A small protein whose strands interleave greasy and charged side chains poses a chemical problem: a binder has to cover nonpolar surface without leaving nearby charges and backbone groups stripped of both water and partners. The target here was a BON domain-containing protein from an unclassified Methylobacterium, possibly just one domain of it, and the binder was a 120-residue nanobody. All structures and effects below were computed, with each design judged on its predicted interface and none tested at the bench.

Target sequence: MPDTLGSRMDALSERRPSAYRVLLLAKTGAVIGMVRISVQDDDEAIERAKAMVDGHAVELWDGLRFIELFRPVD

Starting nanobody: EVQLAESGGGLVEPGGSLRLSCAASGRTISGYTLGWGRQAPGKQRELVATIDPGGDTEYVDSVKGRFTISRDNAKNTVYLQMNSLKPEDTAVYYCNAFIDIEDEPGDASWGQGTQVTVSS

Predicted complex (target, then binder):
Amino acid sequence: MPDTLGSRMDALSERRPSAYRVLLLAKTGAVIGMVRISVQDDDEAIERAKAMVDGHAVELWDGLRFIELFRPVD
Amino acid sequence: EVQLAESGGGLVEPGGSLRLSCAASGRTISGYTLGWGRQAPGKQRELVATIDPGGDTEYVDSVKGRFTISRDNAKNTVYLQMNSLKPEDTAVYYCNAFIDIEDEPGDASWGQGTQVTVSS
Repeated sequence: MPDTLGSRMDALSERRPSAYRVLLLAKTGAVIGMVRISVQDDDEAIERAKAMVDGHAVELWDGLRFIELFRPVD
Repeated sequence: EVQLAESGGGLVEPGGSLRLSCAASGRTISGYTLGWGRQAPGKQRELVATIDPGGDTEYVDSVKGRFTISRDNAKNTVYLQMNSLKPEDTAVYYCNAFIDIEDEPGDASWGQGTQVTVSS
């Protein structure tokens, strides 16, 4: 259960709409899709994005903030 | 599938301005969130501005007050007005368009890019 601890730009409210998005990449590097995910923080978003690496590399974003590129294992 | 083609890039001195255009085809853009991203050599791609179907915009802090994204649904075109350009704005700029669906892939596309170089 998320708590509201006050307001700071760096301490995002748990009530903000989700902005996490996973950008799906083809083997050629071309963008083939984008999936919105509803999670609470970067750690959950990272776990969810890793699970989407199913033969495709993915990029994880929070709105305009890039978080990480995940590549498939050989 | 929406297809995107950027234009308007070039070489400009620090402090100068450029206006990028992105013509869309294959689909009308009215239901898409549109954006501009950029990628500098040796750097990963970053999104710098978005504009949703309702016209609401978002910018990264590094471009706020200098860049303005706009859309013209009748012309099927999205624009990026870039003012007060700095050398760190040097990158290939990509137009993008997407419809995101929770937990399912939505349509997403990026253009081929247009080079912007800010150098004295």

Residues are numbered sequentially along each chain, without an antibody numbering scheme. Swaps always refer to the binder. The starting nanobody, which served as the current lead at the outset, could not be placed reliably on the target.

The first design combined Y59T in CDR2 with D100N and E104G in CDR3, replacing residues that had no assignable contacts. The predicted effect was negative. Removing two acids and an aromatic ring left the placement uncertain.

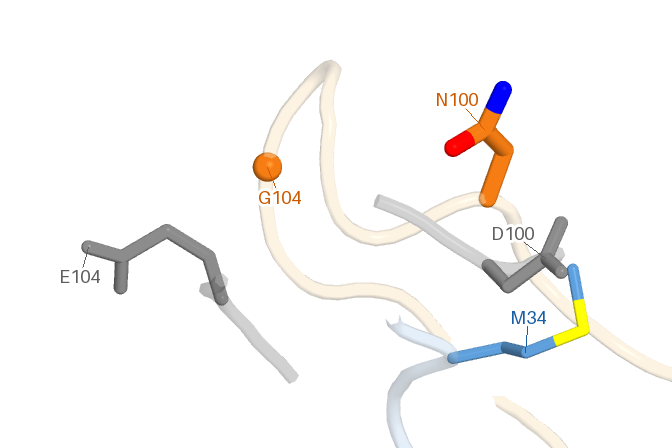
D100N and E104G near target Met34, with the old binder laid onto the new pose, old side chains in gray, new ones in orange and target residues in blue. Each close-up shows one of several predicted models, with close polar atoms joined by dashes; the description keeps to bonds found in a majority of the models.

E104M alone exchanged that CDR3 acid, which had no known partner, for a flexible nonpolar chain. Its predicted effect was negative, and no dependable contacts emerged to explain why.

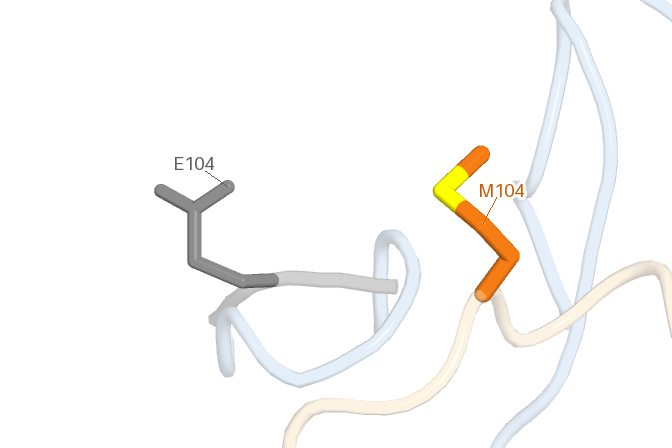
E104M, with the old binder laid onto the new pose and no target residue near enough to draw.

Next, F98M, I101R and D103W changed three unplaced CDR3 residues, shifting the loop's charge toward positive. The predicted effect was negative. With the pose unresolved, no single swap could be blamed.

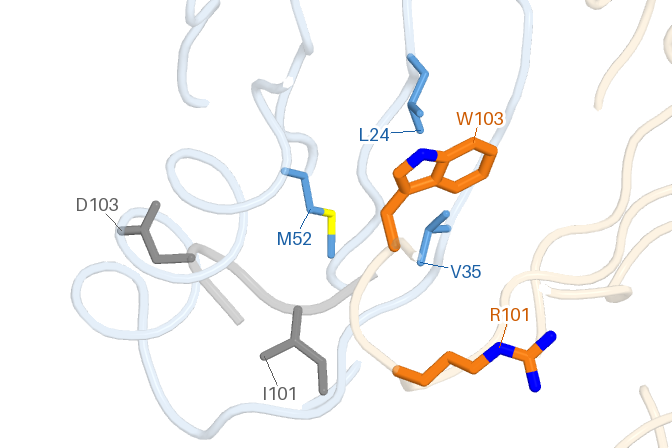
D103W and I101R near target Leu24, Val35 and Met52, with the old binder laid onto the new pose.

F98Q, E104F and A108Y took one ring out of CDR3 and added two farther along, at positions without established contacts. This gave a negative predicted effect, and the extra aromatic surface found no definite site.

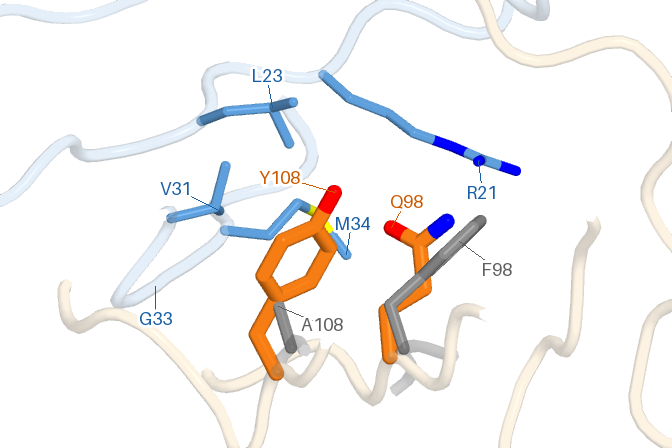
A108Y and F98Q with target Arg21, Leu23, Val31, Gly33 and Met34.

In the following design, F98P and two acid-to-leucine swaps, D100L and E104L, made the same unanchored loop greasier. The predicted effect was negative, with the binder's position still in doubt.

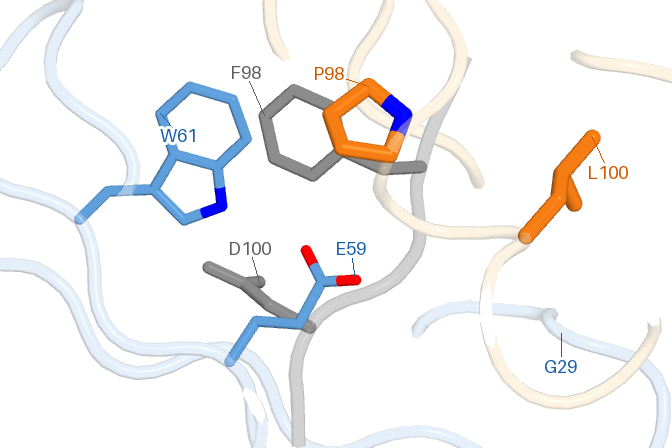
D100L and F98P near target Gly29, Glu59 and Trp61, with the old binder laid onto the new pose.

E58Y put an aromatic ring in place of a CDR2 glutamate whose surroundings were undefined. For this single swap the predicted effect was negative, and there was no trustworthy structure to interpret.

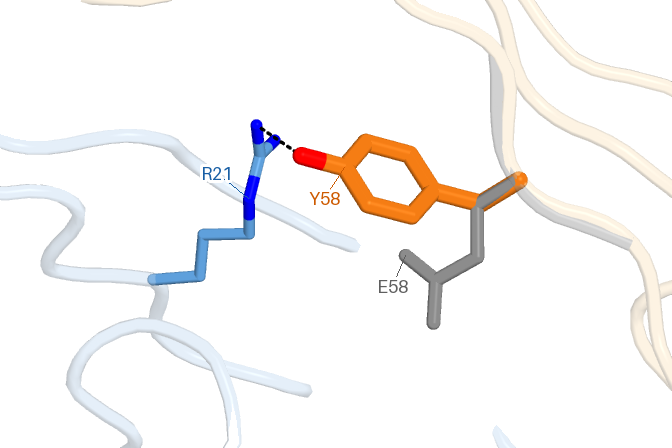
E58Y near target Arg21, with the old binder laid onto the new pose.

Y59W, D100N and D103W introduced two tryptophans and removed two acids, none of the old residues having a settled partner. The predicted effect came out negative, and the complex stayed ill-defined.

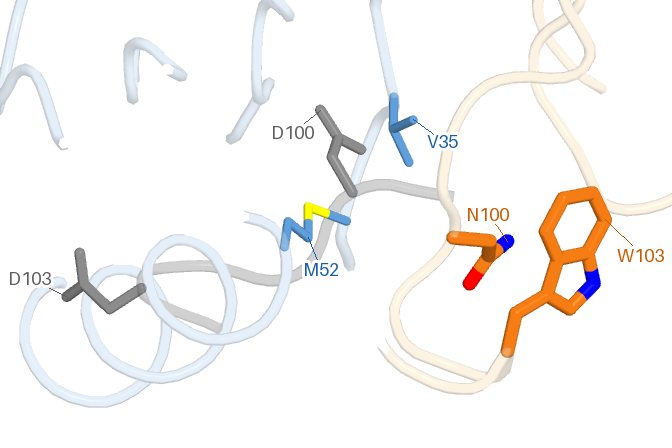
D103W and D100N near target Val35 and Met52, with the old binder laid onto the new pose.

A108N replaced a methyl group late in CDR3, also without known contacts, with a polar amide. A negative predicted effect followed, with no reliable geometry to account for it.

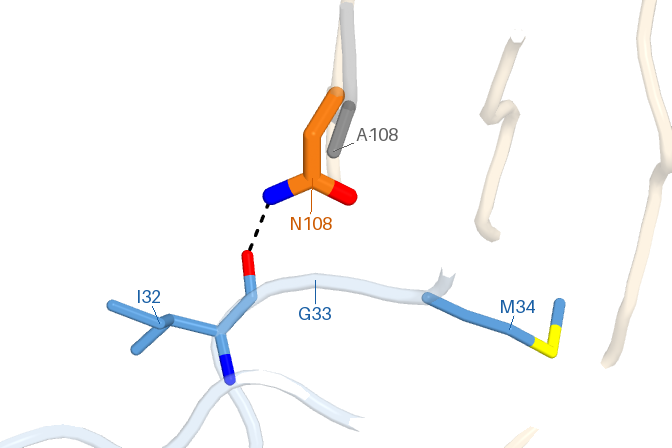
A108N near target Ile32, Gly33 and Met34, with the old binder laid onto the new pose.

Y59A, F98S and I99R trimmed two rings and added a positive charge, again where no contacts could be read. The predicted effect was negative, and the docking remained ambiguous.

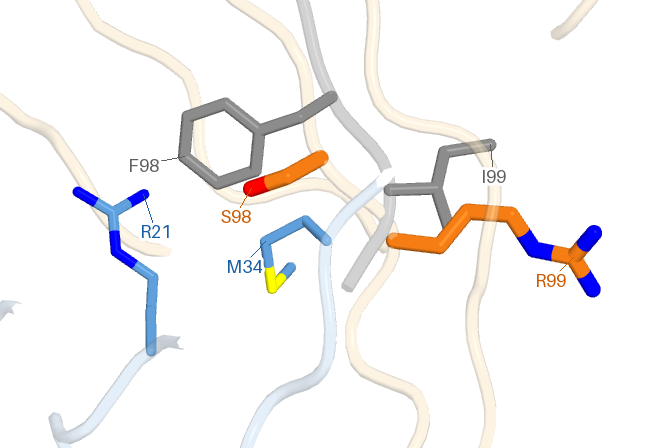
F98S and I99R with target Arg21 and Met34.

E58R and E104K reversed two charges, while A108P constrained the CDR3 backbone; none of the three had an identified neighbor on the target. Together they had a negative predicted effect, and the more basic binder was still not convincingly placed.

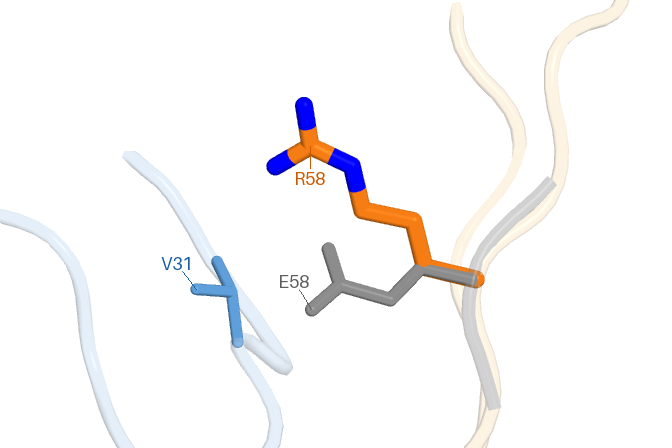
E58R near target Val31, with the old binder laid onto the new pose.

T50L and Y59N in CDR2 came with F98Y, which added a hydroxyl to a CDR3 ring, all at positions lacking defined contacts. The predicted effect was roughly neutral. The pose was still uncertain, and the starting nanobody remained the current lead.

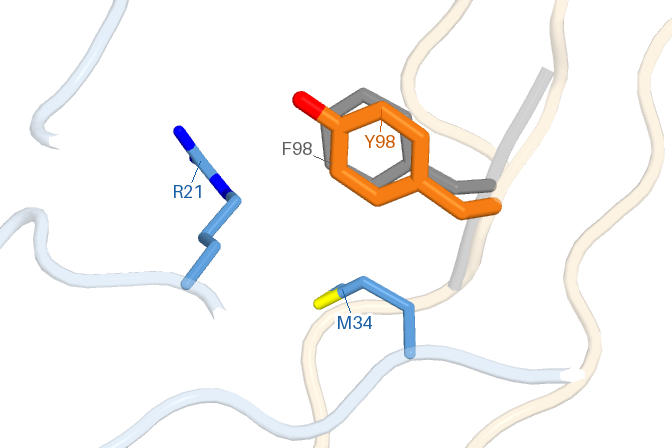
F98Y with target Arg21 and Met34.

I101Q, E102Q and D103I rewrote three consecutive, unplaced residues in the middle of CDR3, removing two acids. Here the predicted effect was negative, with no firm contacts to suggest a cause.

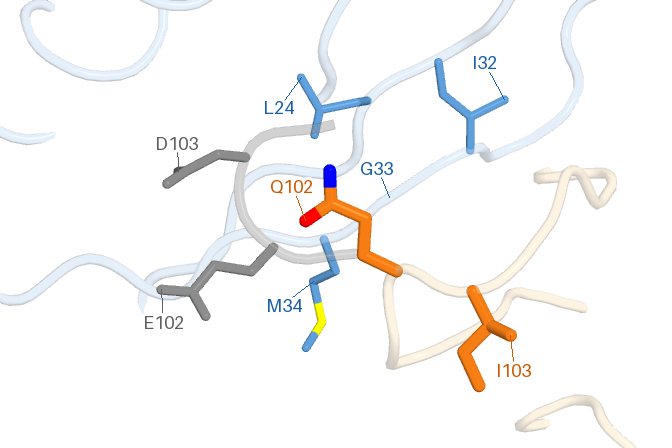
D103I and E102Q near target Leu24, Ile32, Gly33 and Met34, with the old binder laid onto the new pose.

I99E, D100E and P105V added an acid, lengthened another and removed a proline, in a CDR3 that had no assignable partners. The predicted effect was strongly positive, and this design became the current lead. A defined pose appeared, in which binder Glu100 formed salt bridges with target Arg21 and Arg36 and lay against Met34. Binder Val105 rested on target Leu24 and Val35, while Glu99 only grazed Met34.

The loop also made backbone hydrogen bonds with a target strand, from binder Ile101 and Asp103 to Arg36 and from Gly106 to Met34. Glutamate's extra methylene may have let it reach both arginines, and valine, which favors extended backbone and has the amide hydrogen that proline lacks, may have helped the loop lie along the strand. The swaps came together, so their shares could not be separated.

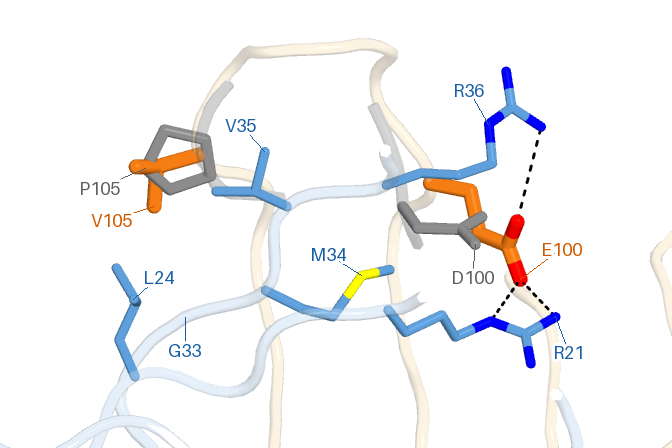
D100E and P105V with target Arg21, Leu24, Gly33, Met34, Val35 and Arg36.

On that lead, I101Y, E104S and A108K were tried together. Binder Ile101 had bonded to target Arg36 through its backbone, Glu104 had brushed Met34 and Val35, and Ala108 had sat against Gly33. The predicted effect was strongly negative, and the defined pose was lost. A long, charged lysine may have fitted poorly where a methyl group met the strand, though either of the other swaps could have been responsible.

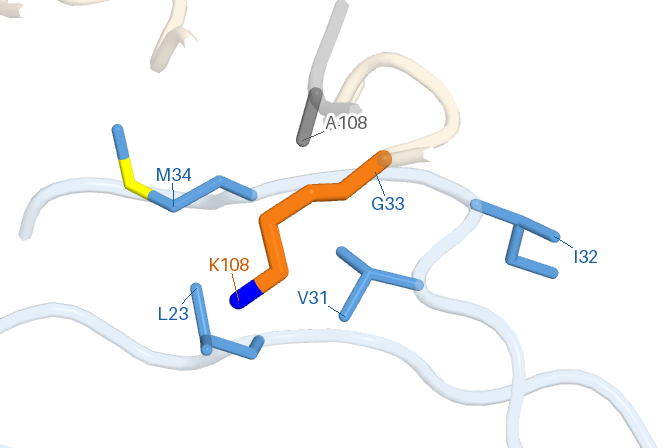
A108K with target Leu23, Val31, Ile32, Gly33 and Met34, the variant laid onto the earlier design's pose.

T33D placed an acid in CDR1, where binder Thr33 had made only glancing contact with target Arg21. Its predicted effect was strongly negative, and the binder could no longer be positioned reliably. An acid near an arginine might look attractive, and the contacts did not explain the loss. One possibility is that it crowded negative charge near binder Glu100, which already paired with that arginine.

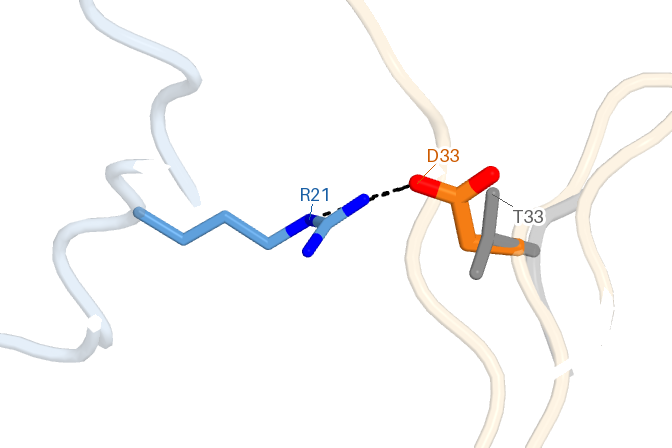
T33D with target Arg21.

E99L, V105I and G106I added nonpolar bulk to CDR3. Binder Glu99 had skimmed target Met34, Val105 had covered Leu24 and Val35, and Gly106 had shared a backbone hydrogen bond with Met34. The predicted effect was strongly negative, leaving no credible pose. A branched side chain in place of glycine could have obstructed the close approach of the two backbones, but that swap was not tested alone.

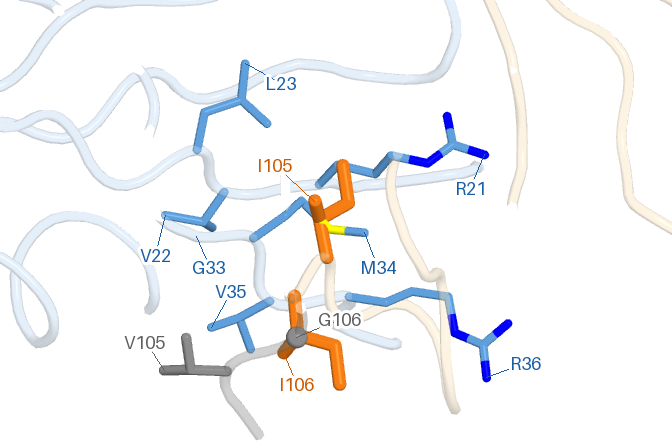
V105I and G106I with target Arg21, Leu23, Gly33, Met34, Val35 and Arg36, the variant laid onto the earlier design's pose.

D103W, now by itself, replaced an aspartate that formed a salt bridge with target Arg48 and a backbone hydrogen bond with Arg36. The predicted effect was positive, making this the current lead. Binder Trp103 kept the backbone bond and spread across target Ile37, Ser38 and Val39, as well as Arg48 and Met52 in the helix. That broad contact probably outweighed losing the salt bridge and a hydrogen bond from binder Glu102 to the target's Ser38 backbone. The same swap had appeared in two unfavorable combinations on the starting nanobody, so it may help only once the loop is anchored.

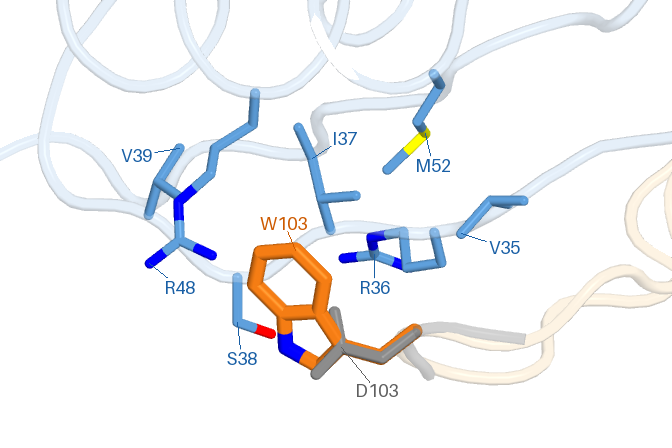
D103W with target Val35, Arg36, Ile37, Ser38, Val39, Arg48 and Met52.

G31D in CDR1 was then combined with F98M and I101R. Binder Gly31 had no persistent contact, Phe98 lay against target Leu23 and Met34, and Ile101 bonded to the Arg36 backbone. The predicted effect was positive, and all three swaps were carried forward. Binder Met98 now met target Arg21 and Met34, while Glu100 lost its contact with Met34. Arg101 kept the backbone bond, and Asp31 stayed clear of the target. Flexible methionine may have fitted better beside the arginine, but the contacts did not single out a cause.

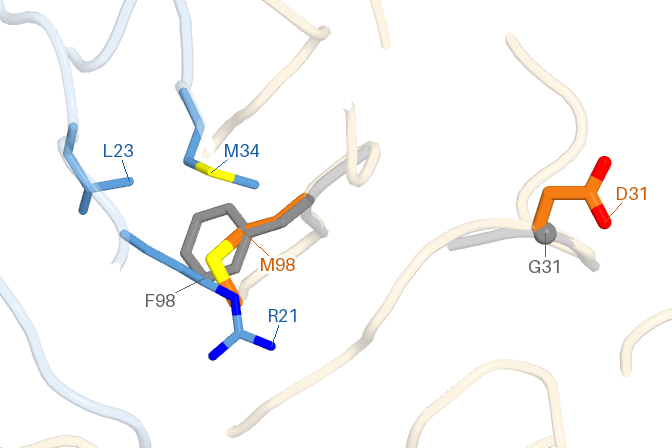
F98M and G31D with target Arg21, Leu23 and Met34.

That design was the best overall, carrying G31D, F98M, I99E, D100E, I101R, D103W and P105V. It ranked far above the start, although its predicted interface earned only moderate confidence.

Final nanobody: EVQLAESGGGLVEPGGSLRLSCAASGRTISDYTLGWGRQAPGKQRELVATIDPGGDTEYVDSVKGRFTISRDNAKNTVYLQMNSLKPEDTAVYYCNAMEEREWEVGDASWGQGTQVTVSS

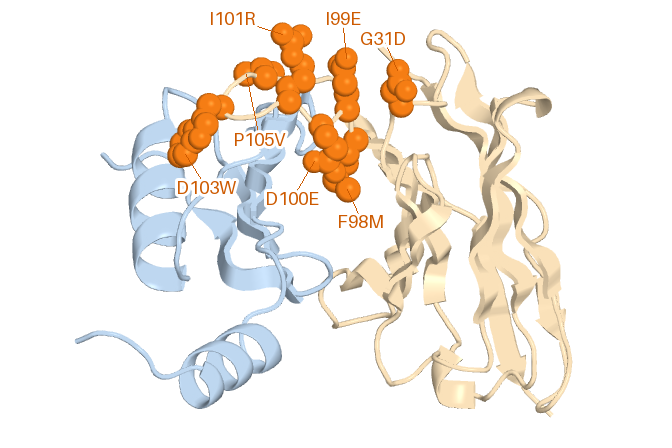
The whole final complex, with the target in pale blue, the binder in pale orange and side chains that differ from the start as orange spheres.

For this target, the predictions favor a CDR3 that runs along the Gly33 to Arg36 strand, with backbone hydrogen bonds from binder positions 101, 103 and 106. They favor glutamate at 100 between target Arg21 and Arg36, valine at 105 over Leu24 and Val35, and methionine at 98 beside Arg21 and Met34, although each arrived with other swaps. The clearest single gain was tryptophan at 103, reaching between strand and helix. Binder Glu102 also hydrogen-bonded to target Ser38 in the final model.

Outside CDR3, unchanged residues completed the modelled interface. Binder Leu47, Thr50 and Val60 surrounded target Leu64, with Leu47 also touching Trp61. Binder Glu58 formed a salt bridge with target Arg16, Gln44 met Phe66, and Trp110 met Val31. The predictions argue against aspartate at binder position 33 and, more tentatively, against bulk at 106 or 108, where glycine and alanine let the loop lie close to the target.